# Editing a nanobody against a SelT/SelW/SelH family protein

The target, a SelT/SelW/SelH family protein from an unclassified Psychrilyobacter: MKPVLSIEFCISCGYEKRALTLMETFVRLYKNDVSSFNLIPSSGGAFEIKFEDLLIFSKRSEDRFPITEELLRTLDEKIRDKK

The starting nanobody: QVQLVESGGGLVQAGGSLRLSCAASGFTSTSYIGYWYRQAPGKEREWVAAIISFNDRGRYADSVKGRFTISRDNAKNTVYLQMNSLKPEDTAVYYCNVDKLTDDYDNDDYWGQGTQVTVSA

The site was mostly helical. It joined a stretch of the target from Lys17 to Asp33 with another from Pro66 to Arg80, mixing charged side chains with the nonpolar Leu29 and Leu72. The nanobody met it with all three CDR loops and part of its framework. Numbering is sequential along each chain and follows no antibody scheme.

All structures and outcomes described here were computed, and none was measured. Each mutant was built on, and compared with, the best design up to that point, called the current lead.

## CDR3 and CDR2 across the site

For the Tyr105→Pro mutant, the interface was predicted to bind about as well as before. In CDR3, tyrosine had rested against target Arg18 and Thr21 and hydrogen-bonded to Arg18. Proline lay against target Lys17 and Arg18, and its backbone hydrogen-bonded to Thr21. The new contacts may have offset the old ones, and the starting design remained the current lead.

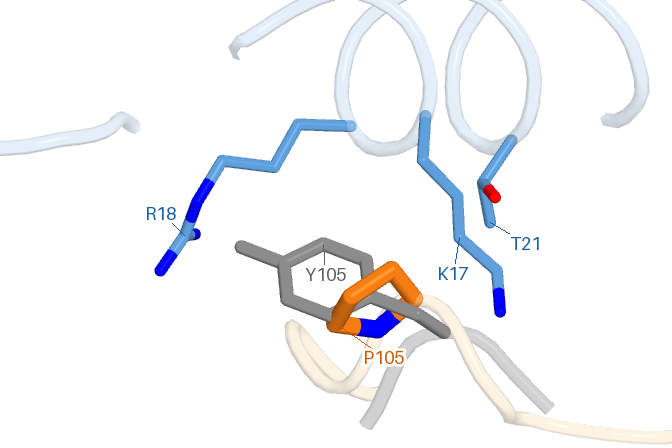
Tyr105→Pro beside target Lys17, Arg18 and Thr21, with the old side chain gray, the new one orange and the target's residues blue. Only one of the repeated predictions is pictured each time, with dashes for its possible hydrogen bonds; the text follows the consensus of the predictions, so the two can differ.

Predicted affinity for the mutant combining Phe54→His and Arg59→Leu, both in CDR2, went down sharply. Phe54 had covered target Glu69, Leu72 and Arg73. Arg59 had lain along target Leu29 and Tyr30 and formed salt bridges with Asp33 and Asp76. The mutant could not be placed reliably on the target, so its contacts were unknown. Losing the nonpolar ring, the positive charge or both could have been responsible.

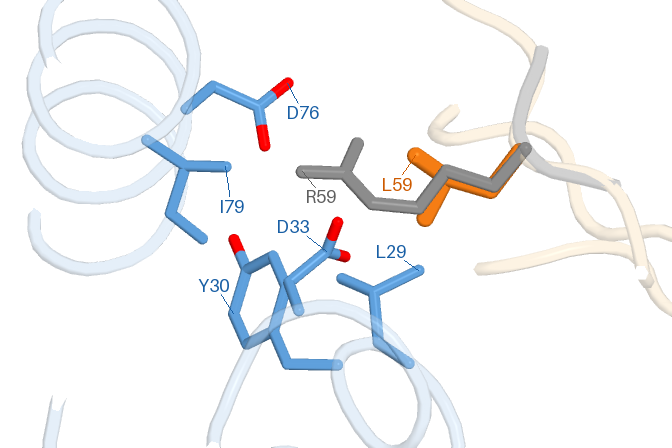
Arg59→Leu, with the mutant laid onto the earlier design's pose, near target Leu29, Tyr30, Asp33 and Asp76.

## CDR1 and the loops around it

With Tyr35→Leu in CDR1, the binder's affinity was expected to fall. Both side chains touched target Arg28, so contact alone was evidently not enough. A flat aromatic ring can lie against arginine's charged group in a way that a branched aliphatic chain cannot, which may explain the difference.

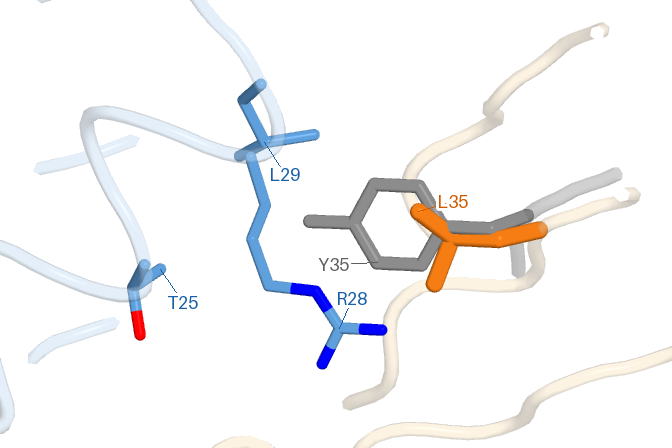
Tyr35→Leu beside target Thr25, Arg28 and Leu29.

Given Phe54→Ala and Tyr105→Ser, the nanobody was predicted to bind worse. Ala54 still reached target Glu69 but no longer Leu72 or Arg73. Ser105 touched target Arg18 without tyrosine's hydrogen bond to it, and its backbone bonded to Thr21. Binder Leu101 also shifted from target Leu72 to Thr68. Reduced cover over Leu72 was a plausible cause, although the edits were not tested separately.

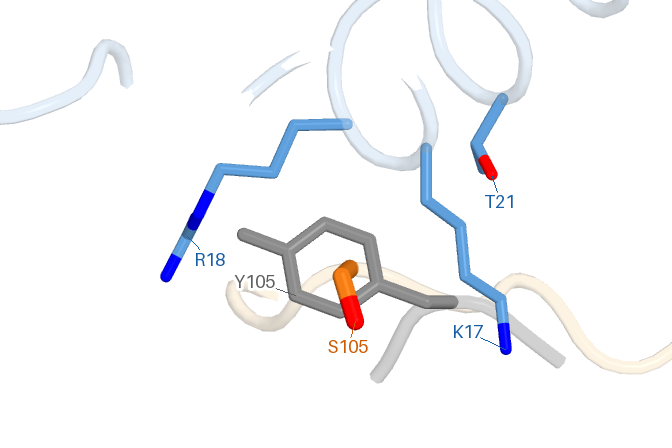
Tyr105→Ser beside target Lys17, Arg18 and Thr21.

Ile33→Val in CDR1 had a roughly neutral influence on modelled binding. Isoleucine had spanned target Leu29 and Leu72, whereas valine, one carbon smaller, reached only Leu29. This particular contact with Leu72 therefore seemed dispensable, but with no gain to show, the current lead kept isoleucine.

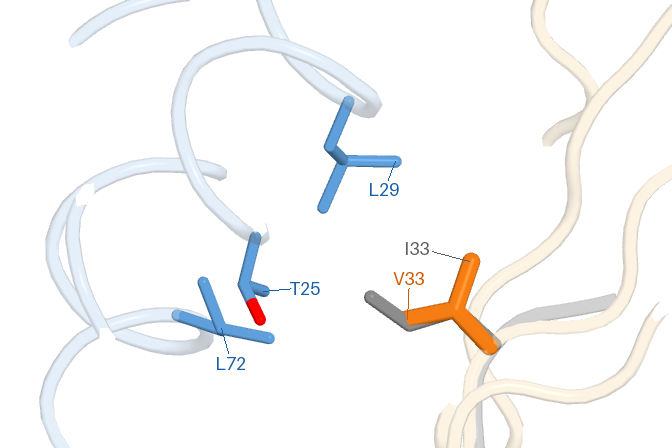
Ile33→Val beside target Thr25, Leu29 and Leu72.

In the predictions, Tyr35→Gln appeared to compromise binding. Glutamine only grazed target Arg28, which also lost its hydrogen bonds with binder Tyr37 and Asn97. The ring may have helped hold the arginine where these neighbours could reach it, a task less suited to a flexible polar chain.

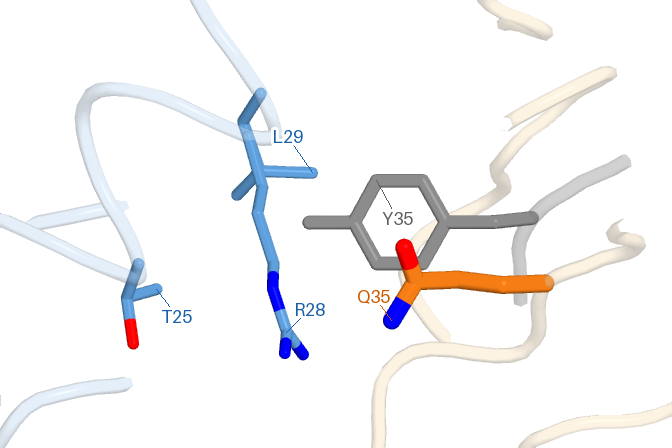
Tyr35→Gln beside target Thr25, Arg28 and Leu29.

For the mutant with Tyr35→Arg and Tyr105→Asn, computed binding was far worse. No dependable arrangement of the complex emerged, leaving no new contacts to inspect. The edits removed the rings that had met target Arg28 and Arg18. A positive charge at binder position 35 might also have repelled Arg28, but the pair did not isolate that effect.

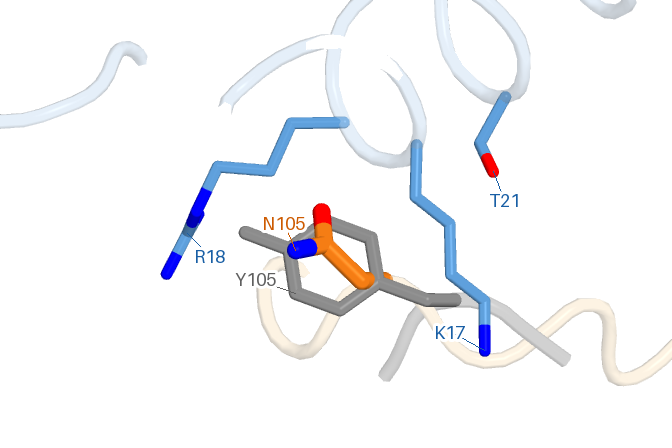
Tyr105→Asn with target Lys17, Arg18 and Thr21.

## Around target Asp76 and Arg18

Predicted affinity went down for the mutant carrying Asn55→Asp and Tyr105→Trp. In CDR2, Asn55 had hydrogen-bonded to target Asp76, and aspartate replaced that bond with a close approach of negative charges. Trp105 spread over target Arg18, Leu22 and Pro66 but lacked tyrosine's hydrogen bond. Repulsion was a reasonable explanation, though the bulkier ring could have contributed.

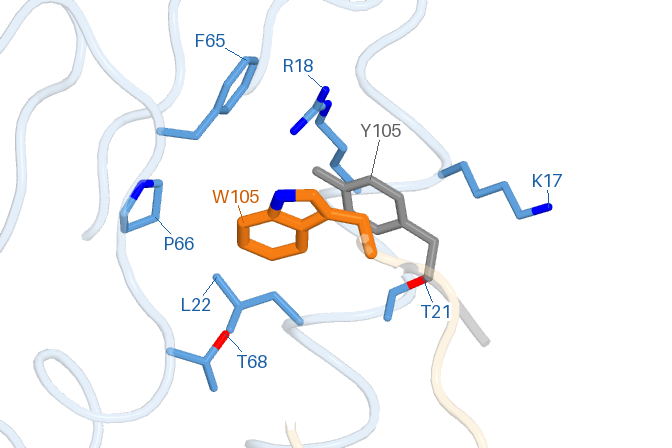
Tyr105→Trp among target residues including Arg18, Thr21, Leu22 and Pro66.

With Asn55→Ile, the binder's affinity was expected to rise. Isoleucine gave up the hydrogen bond to target Asp76 and settled against that residue instead. The backbone of binder Phe54 gained a hydrogen bond to target Arg73, while binder Asn107 came to touch target Thr21 and bond to Thr25. Hydrogen bonds that compete with water often contribute little, so packing and these wider adjustments may have been worth more. This mutant became the current lead.

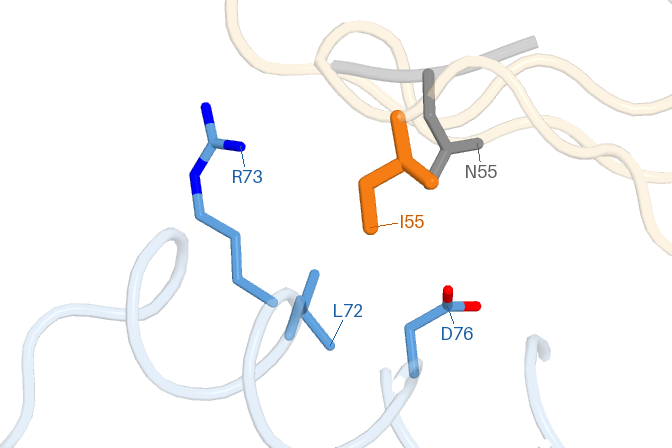
Asn55→Ile beside target Leu72, Arg73 and Asp76.

## CDR3 and the contact with target Arg28

Given Asp103→Asn and Tyr105→Pro, the current lead was predicted to bind worse. Asp103 had touched target Ile67 and hydrogen-bonded to the backbone and side chain of Thr68. Asn103 instead only brushed target Arg18 and Thr21, and Pro105 scarcely reached Lys17. Binder Asp99 lost its salt bridge to target Arg28, and binder Asn107 lost its new contacts. Since proline had been tolerated in the starting design, suspicion fell on the edit at 103 or on the combination.

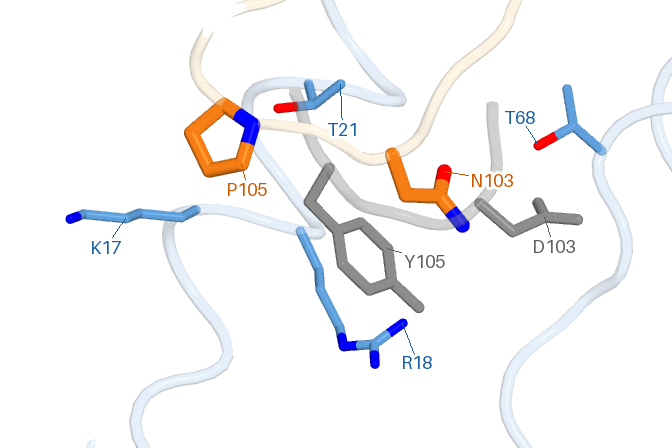
Asp103→Asn and Tyr105→Pro, with the old binder laid onto the new pose, near target Lys17, Arg18, Thr21 and Thr68.

Tyr35→Phe had little influence on predicted binding and was not carried forward. Phenylalanine stayed against target Arg28, although the hydrogen bond from binder Tyr37 to that arginine disappeared. Set beside the leucine and glutamine results, this suggested that the ring mattered more than the hydroxyl.

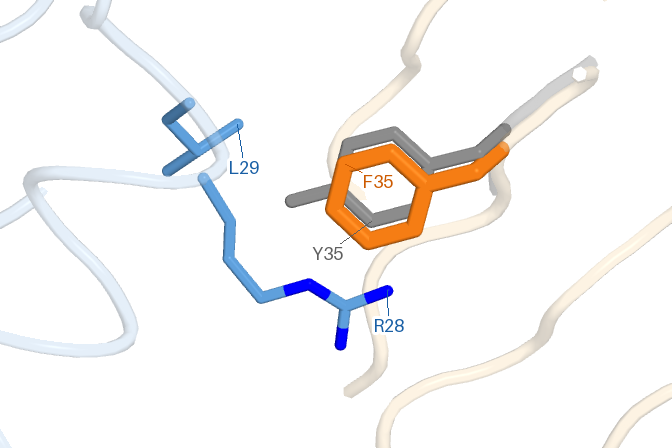
Tyr35→Phe beside target Arg28 and Leu29.

As modelled, Tyr105→Asp appeared to be neutral. Where tyrosine had rested on target Arg18 and Thr21, aspartate lay against Lys17 and Arg18 and bonded to Thr21 through its backbone. It formed no salt bridge despite those positive neighbours. Position 105 again seemed able to do without a ring, and the current lead was unchanged.

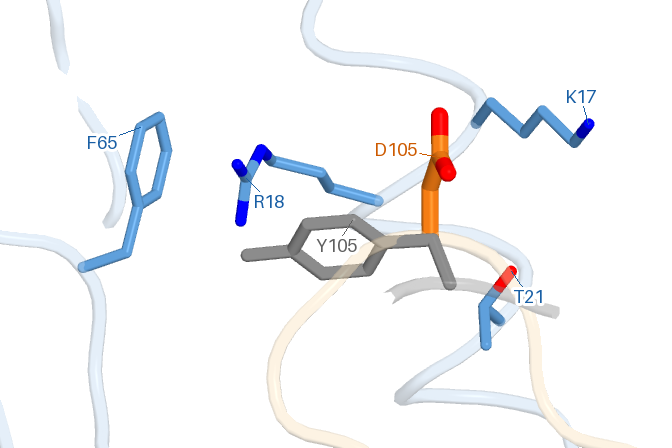
Tyr105→Asp beside target Lys17, Arg18, Thr21 and Phe65.

## Contacts with target Arg80, Thr68 and Arg28

For the mutant with Arg57→Leu and Leu101→Gln, the interface was predicted to bind better. In CDR2, Arg57 had formed a salt bridge with target Asp76 but also pressed against the like-charged Arg80. Leu57 gave up the bridge, stayed against Arg80 and gained a backbone hydrogen bond to it. In CDR3, Leu101 had touched target Thr68 and Leu72, whereas Gln101 kept Thr68 and hydrogen-bonded to Thr25. Relief of repulsion, the new bonds or both could have helped. The edits went forward together in the new current lead.

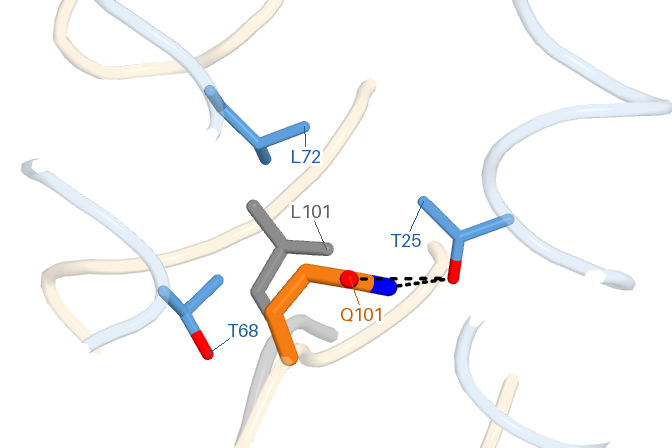
Leu101→Gln beside target Thr25, Thr68 and Leu72.

Predicted affinity for the Tyr35→Val mutant dropped steeply. Valine hardly reached target Arg28, which also lost its bond with binder Tyr37. Farther away, binder Gln101 and Thr102 let go of target Thr68. New contacts from binder Ile33 and Trp47 did not compensate. Valine was probably too short, as well as lacking an aromatic face.

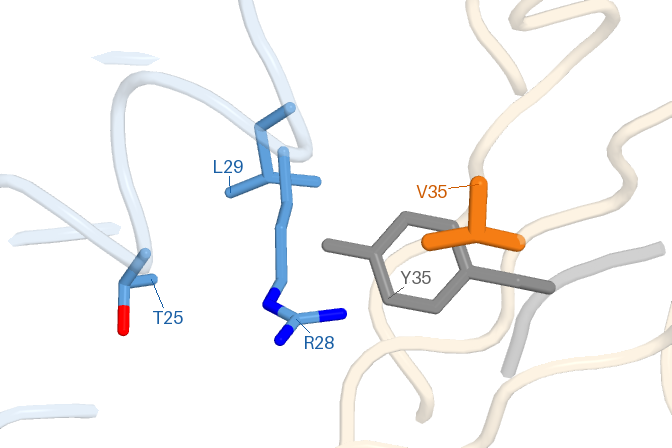
Tyr35→Val beside target Thr25, Arg28 and Leu29.

With Asp103→Thr, affinity was computed to fall. Aspartate's hydrogen bonds to target Thr68 vanished, and threonine found no lasting partner. Binder Gln101 and Thr102 also lost Thr68, although binder Tyr105 gained hydrogen bonds to target Thr21 and Pro66. This single edit supported the idea that the carboxylate anchored its stretch of CDR3.

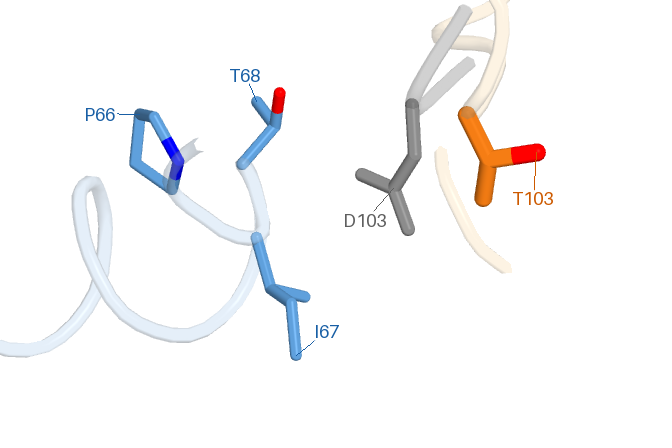
Asp103→Thr beside target Pro66, Ile67 and Thr68.

Given Arg59→His and Asn107→Thr, the nanobody was expected to bind worse. His59 still met target Tyr30 and hydrogen-bonded to Asp76 and Arg80, but lacked arginine's salt bridges to Asp33 and Asp76 and its bond to the Leu29 backbone. Thr107 only skimmed target Thr21, where asparagine had packed, and binder Gln101 lost its bond to target Thr25. The shorter, mostly uncharged histidine may have suited the acidic residues less well, but its share of the loss was not isolated.

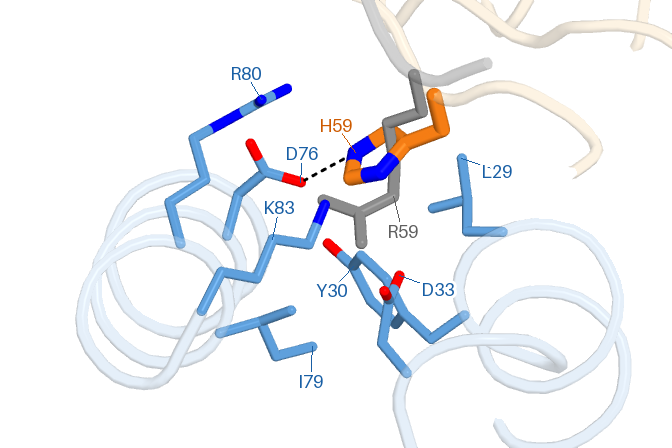
Arg59→His among target residues including Leu29, Tyr30, Asp33, Asp76 and Arg80.

Tyr35→Ile disfavored binding in the prediction. Isoleucine maintained contact with target Arg28, but binder Tyr37 lost its bond to that residue and binder Thr102 lost its bond to target Thr68. Added contacts from binder Trp47 and Arg59 did not make up the difference. As with leucine, nonpolar bulk seemed a poor substitute for a ring.

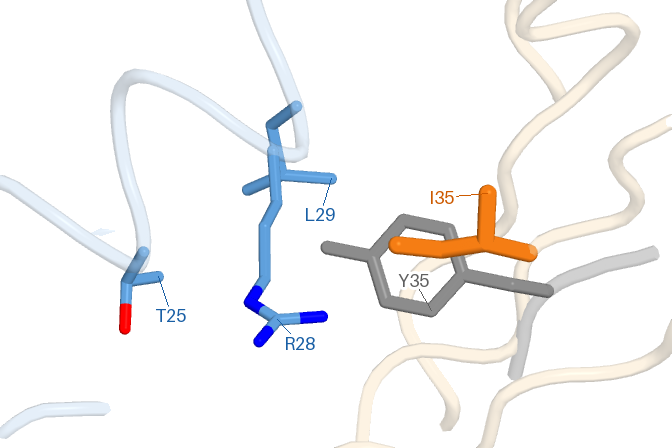
Tyr35→Ile beside target Thr25, Arg28 and Leu29.

## The whole interface

The best design carried Asn55→Ile, Arg57→Leu and Leu101→Gln. It was predicted to bind far better than the starting nanobody, and its interface was modelled with confidence.

Its sequence: QVQLVESGGGLVQAGGSLRLSCAASGFTSTSYIGYWYRQAPGKEREWVAAIISFIDLGRYADSVKGRFTISRDNAKNTVYLQMNSLKPEDTAVYYCNVDKQTDDYDNDDYWGQGTQVTVSA

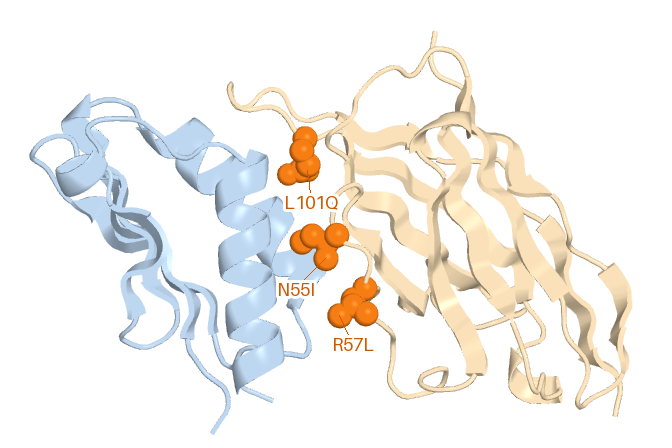
The final complex, with the target pale blue, the binder pale orange and the side chains that differ from the start as orange spheres.

The predictions favored an aromatic ring, tyrosine or phenylalanine, at binder position 35 against target Arg28, which binder Tyr37, Asn97, Asp99 and Asp109 surrounded with polar contacts. They also favored aspartate at binder position 103, hydrogen-bonded to target Thr68. Binder Phe54 over target Leu72, and binder Arg59 between target Asp33 and Asp76, looked worth keeping, though that evidence came only from paired edits.

Near target Asp76 and Arg80, the predictions preferred nonpolar side chains: isoleucine at binder position 55, and leucine at 57 when accompanied by glutamine at 101, which reached target Thr25. There was more freedom at binder position 33, which accepted valine, and at 105, which accepted proline or aspartate as single edits.

The clearest things to avoid were a nonaromatic residue at binder position 35 and the loss of the carboxylate at 103. More tentatively, the predictions argued against adding like charges beside target Arg28 or Asp76.